A binder for this site on the PqqD family peptide modification chaperone from a Candidatus Aenigmatarchaeota archaeon has to cover strands bearing aliphatic and aromatic side chains while accommodating the charged residues and exposed backbone around them. The binder here is a 119-residue nanobody. All outcomes are predicted from modeled target–binder complexes, and neither structures nor binding are measured.

Target sequence: MLENKKPLLAKNLKIIEYVGILYATFDGERIWEIDRGTYAVMRMCDGKKTVKEIAKEIAEKIDSTVEDVLPTLERILTDLEKHKFITFL

Starting nanobody: EVQLLESGGGLVQPGGSLRLSCAASGRTSSILKMAWFRQAPGKERELVSEIVGESRINYADSVKGRFTISRDNSKNTLYLQMNSLKPEDTAVYYCNATVLKGEEPVDYWGQGTLVTVSS

Structure prediction before any mutation:
């Protein structure tokens, strides 16, 4: 189950801010614009917290529940993993 | 190493319209911003309009409501639709792209295309 996995942000991924917009890139050859919400999730991907634990932290911040947060969080993490921005430990 | 090629300039009467195009080639997958600037004789180059990131669009006050910037990502082409043209719009119009090179933004410029608005 994805909720028990520990997402880890890729060590070689660079985050660049330009005129208030965030971009992810590995080598400057290709960039992806990322929104602030996605960036906040990426910053929590330390390889130590489970997806469920991350969902709990988010739910507490927005006065919601893990159950409400988890589907959206899993979709974000799946997209990040497809781009190789994270790996699941 | 982005190359920019403008086209679409010319002579037009006041109230007329022109559409400028800027074809981008090279390392277009790391473009942070594309923009149109213009420079009238004896004046400094000024921003006309820009697209920053995917969708943030800005216009100079002097062209709002008359000019429309757009981009066709499939062709890596930036457009400027210029309507209700005035003599004060007469200038050389330049395409600009800001491109990430390593971790540093670098500007590239086209050669310019002349727009003359006169009776």
């Amino acid at each position: 189950m994805l909720e028990n996995k520990k997402p880890l942000l890729a060590k070689n991924l660079k985050i660049i801010e330009y005129v208030g917009i965030l971009y992810a890139t590995f080598d400057g050859e290709r960039i992806w614009e990322i929104d602030r919400g996605t960036y906040a999730v990426m910053r929590m991907c330390d390889g130590k917290k489970t997806v469920k634990e991350i969902a709990k932290e988010i739910a507490e911040k927005i006065d919601s529940t893990v159950e409400d947060v988890l589907p959206t969080l899993e979709r974000i993490l799946t997209d990040l993993e497809k781009h190789k921005f994270i790996t699941f430990l | 190493e982005v190359q920019l090629l403008e086209s679409g300039g010319g002579l037009v009467q006041p109230g007329g319209s022109l559409r400028l195009s800027c074809a981008a080639s090279g390392r277009t997958s790391s473009i942070l911003k594309m923009a149109w600037f213009r420079q009238a004789p004896g004046k400094e180059r000024e921003l006309v309009s820009e697209i920053v990131g995917e969708s943030r669009i800005n216009y100079a006050d002097s062209v709002k409501g008359r000019f429309t910037i757009s981009r066709d990502n499939s062709k890596n082409t930036l457009y400027l639709q210029m309507n209700s043209l005035k003599p004060e719009d007469t200038a050389v119009y330049y395409c600009n792209a800001t491109v990430l090179k390593g971790e540093e933004p670098v500007d590239y410029w086209g050669q310019g295309t002349l727009v003359t608005v006169s009776s």

Numbering is sequential along each chain rather than by an antibody scheme. Mutations are always in the nanobody, and each variant is compared with the baseline, the best design up to that point.

L100G, in CDR3, is predicted to be strongly deleterious. The leucine packs against target I16 and I31, whereas the glycine variant cannot be placed on the target with confidence. Removing the side chain probably leaves this hydrophobic patch uncovered, and the starting design remains the baseline.

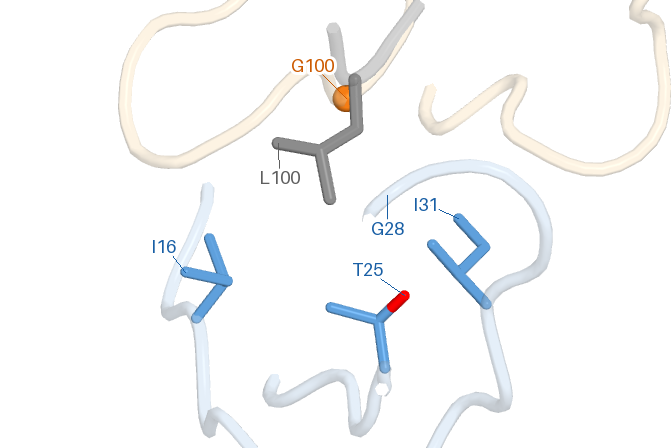
L100G, overlaid on the baseline pose near target I16, T25, G28 and I31, with the old side chain in gray, the new in orange and target residues in blue. Only one of the repeated predictions is pictured each time, with dashes for its possible hydrogen bonds; the text goes by what most predictions agree on, which may be fewer bonds.

With S29T+L100V, predicted binding is weaker, and the pair is dropped. In CDR1, S29 hydrogen-bonds to the backbone of target E29 and I31 and lies against target R30. The variant has no reliable binding geometry. Valine may be too short to replace leucine at 100, or the added methyl at 29 may crowd the backbone contacts, but the two effects cannot be separated.

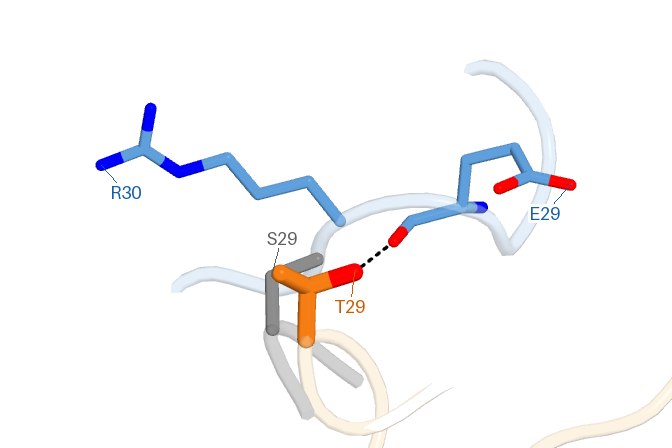
S29T beside target E29 and R30.

G102L gives a large predicted loss and is discarded. This CDR3 glycine only grazes target G28, so lost contacts do not explain why the modeled complex becomes uncertain. A branched hydrophobic side chain may suit this part of the loop poorly.

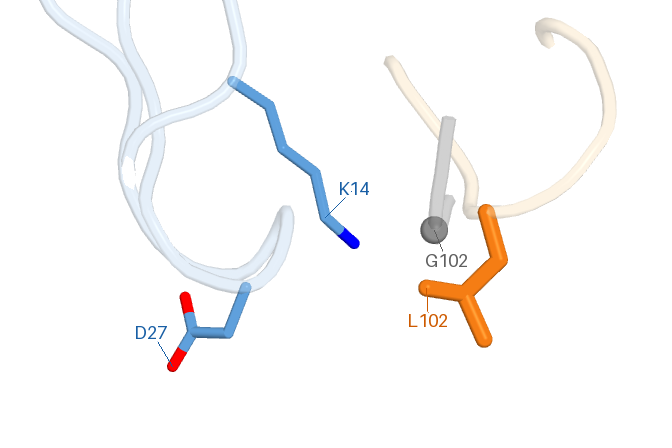
G102L, overlaid on the baseline pose near target K14 and D27.

Predicted affinity decreases sharply with L100R, which is also rejected. Arginine is long enough to reach target I16 and I31, but it brings a charge to a nonpolar surface, and no dependable pose emerges. Together with the glycine and valine variants, this suggests that position 100 needs both sufficient length and hydrophobicity.

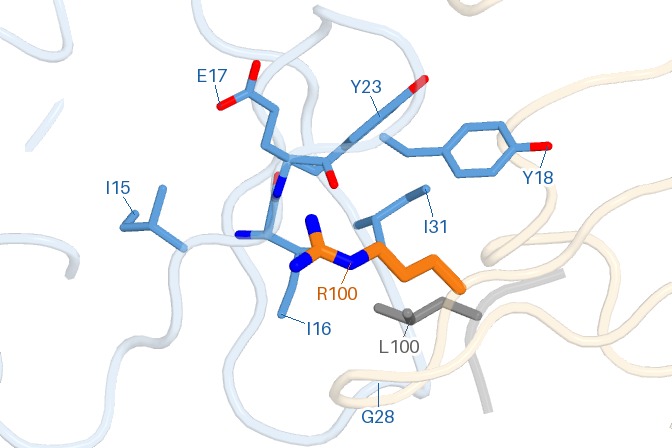
L100R, overlaid on the baseline pose near target I16, Y18, Y23 and I31.

R56V, in CDR2, is expected to reduce affinity greatly, leaving the baseline unchanged. R56 hydrogen-bonds to the backbone of target V19 and packs against target I21. Valine has neither the reach nor a side-chain donor, which may be why the variant has no well-defined placement.

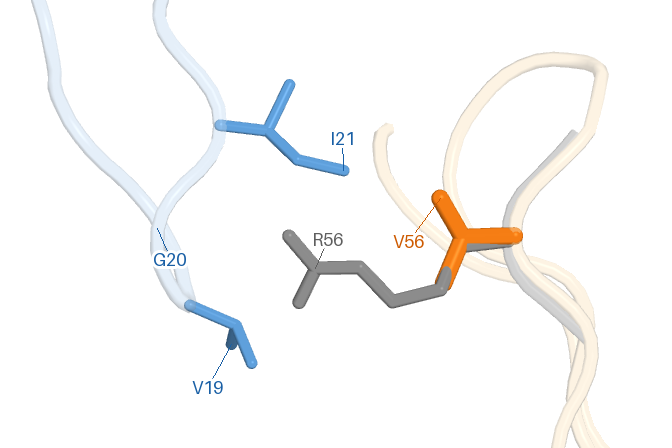
R56V, overlaid on the baseline pose near target V19, G20 and I21.

The CDR2 pair V52Y+E54F produces a predicted loss and is not kept. V52 rests on target Y18 and I21, while E54 makes a backbone hydrogen bond to target E33 despite their like charges. The new contacts cannot be assigned reliably. Phenylalanine removes the charge conflict, but one or both rings may be too bulky here.

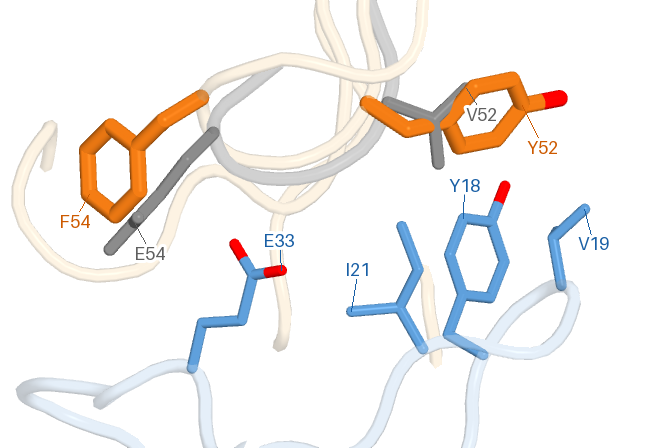
V52Y+E54F beside target Y18, V19, I21 and E33.

For S30G+L32I+L100D, predicted binding is much weaker, and none of the three is retained. In CDR1, S30 makes only glancing contact, but L32 packs against target Y18, Y23 and I31 and hydrogen-bonds to Y23 through its backbone. The variant's pose is unresolved. Aspartate against the two target isoleucines that L100 covers is a plausible cause, although the CDR1 mutations may contribute.

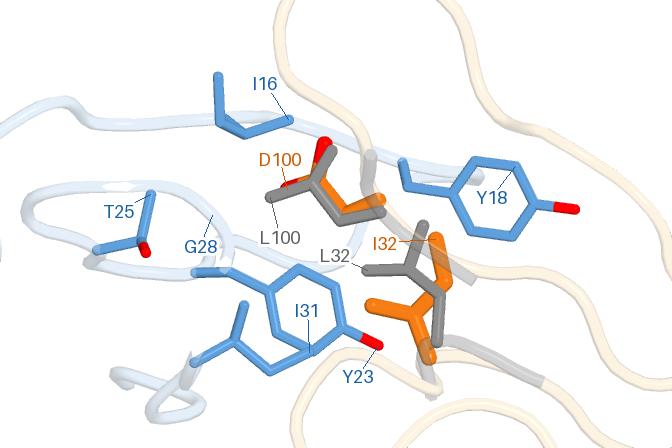
L32I and L100D, overlaid on the baseline pose near target I16, Y18, Y23 and I31.

E103F, in CDR3, is predicted to be beneficial and enters the baseline. The glutamate packs against target K14 and I16 and forms a salt bridge with K14. Phenylalanine gives up the salt bridge but keeps both packing contacts and extends to target T25, D27 and G28. The broader coverage apparently outweighs an ion pair that would have to compete with water.

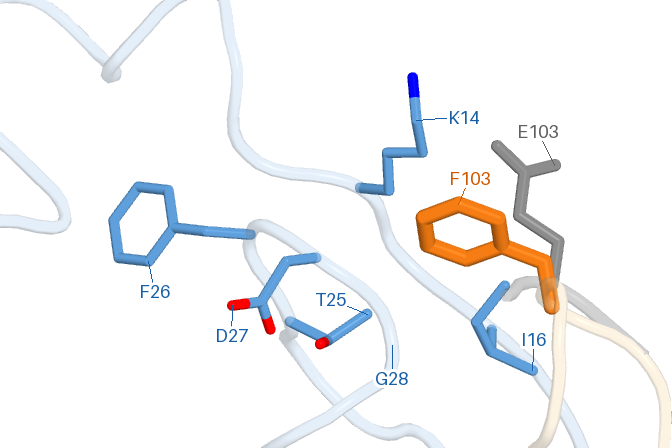
E103F beside target K14, I16, T25, D27 and G28.

R27G+V52F is expected to reduce affinity substantially and is set aside. Glycine removes the salt bridge between R27, in CDR1, and target E29, while phenylalanine replaces a valine now nestled against target Y18, V19 and I21. No trustworthy pose results. Both variants with a ring at 52 fare poorly, suggesting limited room, but neither isolates that mutation.

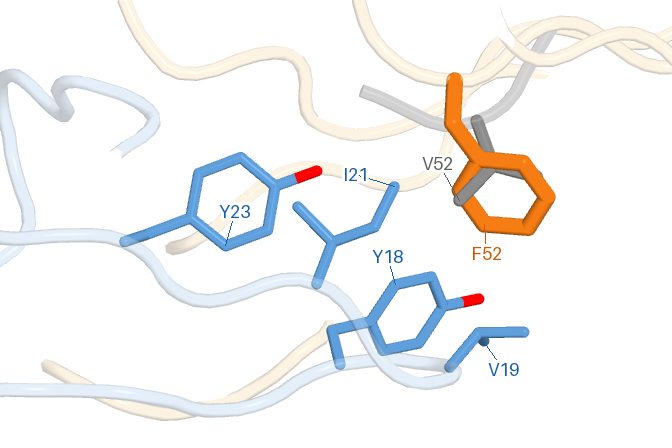
V52F, overlaid on the baseline pose near target Y18, V19, I21 and Y23.

Predicted affinity increases with L32M+E54S+G102Q, and all three mutations are carried forward. M32 preserves the leucine's contacts with target Y18, Y23 and I31. S54 keeps the backbone hydrogen bond to target E33 and adds a second hydrogen bond in place of the like-charge pairing. Q102 forms a backbone-to-backbone hydrogen bond with target G28, where glycine had no stable contact, so size alone is unlikely to explain the G102L result.

Nearby, F103 also gains a backbone hydrogen bond to target G28, and S30 takes over from S29 in bonding to the backbone of target E29. Charge relief and better backbone pairing are both plausible sources of the gain, which cannot be credited to one mutation.

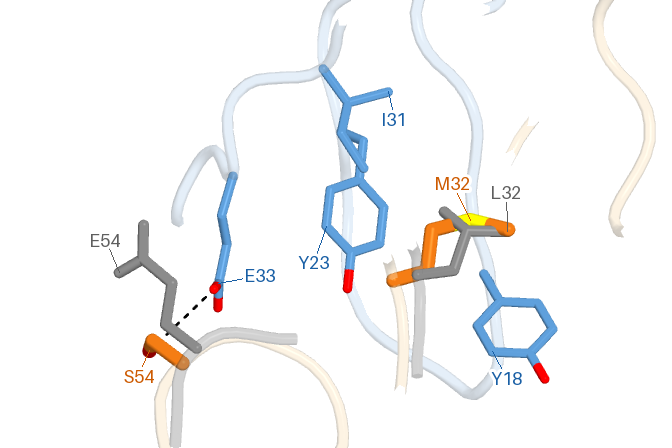
L32M and E54S beside target Y18, Y23, I31 and E33.

M32R+L100N+F103E causes a large predicted loss and is not adopted. It places charged or polar groups at three packing positions: M32 on target Y18, Y23 and I31; L100, now on target T25, G28 and I31; and F103 on target K14 and the segment around G28. The model finds no convincing complex, consistent with the cost of burying such groups in place of hydrophobic ones.

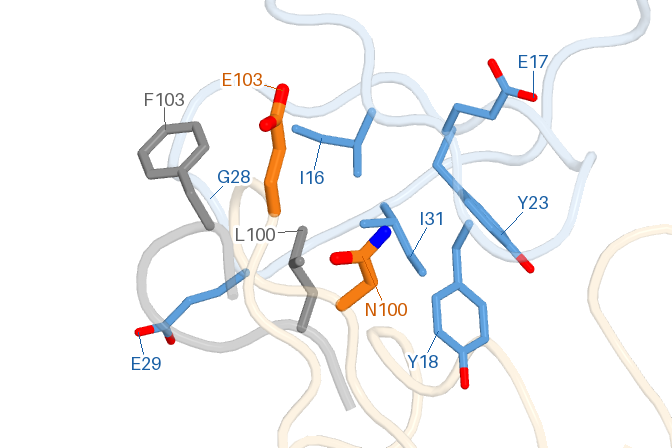
L100N and F103E, overlaid on the baseline pose near target I16, Y18, G28 and I31.

M32W alone is predicted to be highly deleterious, so methionine stays. The variant lacks a dependable pose. The space bounded by target Y18, Y23 and I31 accepts leucine or methionine but is probably too tight for a rigid indole, which could also disturb the backbone hydrogen bond to Y23.

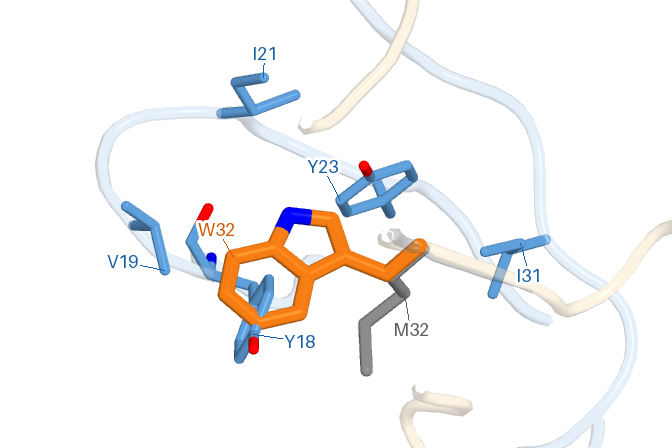
M32W, overlaid on the baseline pose near target Y18, I21, Y23 and I31.

The CDR1 pair I31Y+K33R is expected to enhance affinity and joins the baseline. Nanobody residue 31 stays peripheral, brushing target Y23 instead of target I31. R33 packs against target Y18 as the lysine does, and its flat guanidinium group may suit the ring better. V52 gains contact with target V19, but M32 loses contact with target I31, and S29 and S30 lose their hydrogen bonds to the target backbone. These contacts do not clearly account for the gain.

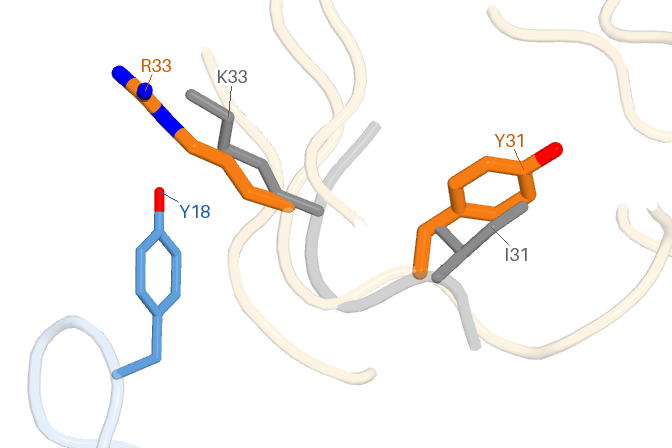
I31Y+K33R, shown with target Y18.

Predicted binding is far weaker for S54P+T98I+P105G, which is discarded. S54 makes two hydrogen bonds to target E33, and in CDR3 both T98 and P105 pack against target Y18, with T98 also hydrogen-bonding to it. The variant cannot be positioned reliably. Proline lacks serine's hydroxyl and backbone NH, isoleucine lacks threonine's hydroxyl, and glycine removes a packing ring, so any of the three could be responsible.

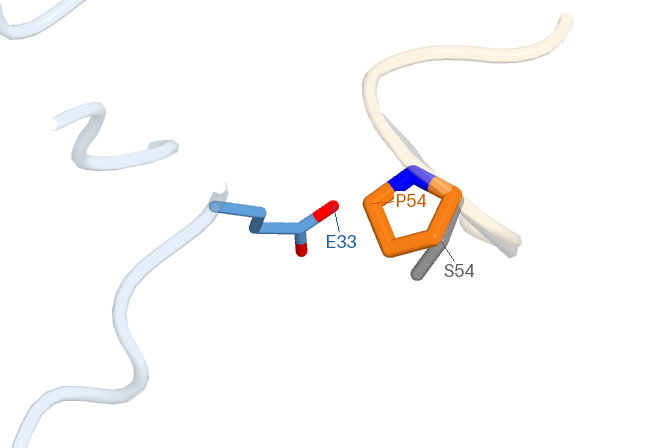
S54P, overlaid on the baseline pose near target E33.

S30R+G53P+F103S leads to a steep decrease in predicted affinity and is likewise dropped. S30 rests against target I31, G53 skims target I21, Y23 and E33, and F103 spans target K14, T25, D27 and G28. With the pose uncertain, loss of the ring at 103 is a reasonable suspect, though arginine may crowd CDR1 and proline may distort CDR2.

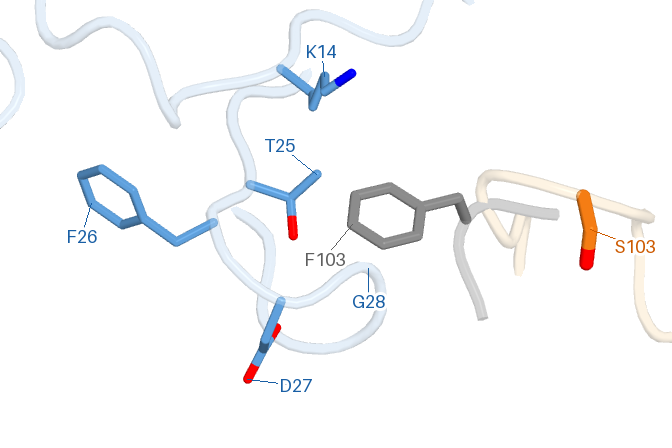
F103S, overlaid on the baseline pose near target K14, T25, D27 and G28.

T98Y gives a large predicted loss, and threonine is retained. The tyrosine still packs against target Y18, but the hydrogen bond to it disappears. P105 also loses contact with target Y18, and V52 shifts from target V19 to Y18. The larger ring seems to displace neighboring contacts while sacrificing the one made by a small hydroxyl side chain.

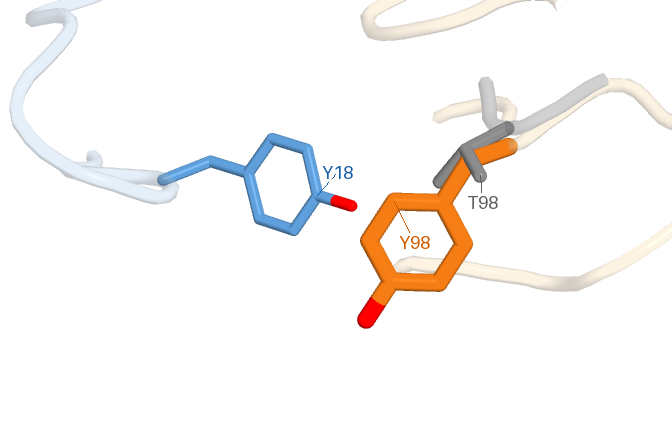
T98Y beside target Y18.

The best design overall carries I31Y+L32M+K33R+E54S+G102Q+E103F. Its interface is modeled with confidence, and its predicted binding is much stronger than that of the starting nanobody.

Final nanobody: EVQLLESGGGLVQPGGSLRLSCAASGRTSSYMRMAWFRQAPGKERELVSEIVGSSRINYADSVKGRFTISRDNSKNTLYLQMNSLKPEDTAVYYCNATVLKQFEPVDYWGQGTLVTVSS

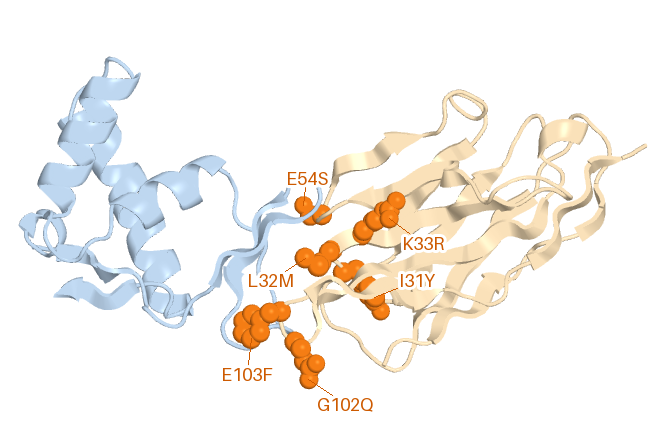
The whole final complex, with the target in pale blue, the nanobody in pale orange and side chains that differ from the start as orange spheres.

The predictions favor a binder that covers the target's hydrophobic strands with closely sized side chains and hydrogen-bonds to their margins. Nanobody position 100 is best served by leucine, lying over target I16, T25, G28 and I31, and position 103 by phenylalanine, even at the cost of a salt bridge. Target Y18 is surrounded by a flexible aliphatic residue at 32, arginine at 33, proline at 105 and a hydrogen-bonding threonine at 98. Around target V19 and I21, the favored residues are a compact valine at 52 and an arginine at 56 that reaches the backbone. A small neutral donor at 54 suits target E33, and the backbone of 102 and 103 pairs with target G28.

The predictions disfavor shortening or charging position 100, large rings at 32 and 98, valine at 56 and leucine at 102. Rings at 52, prolines at 53 or 54, and an acid facing target E33 also appear best avoided, although that evidence comes only from combined mutations.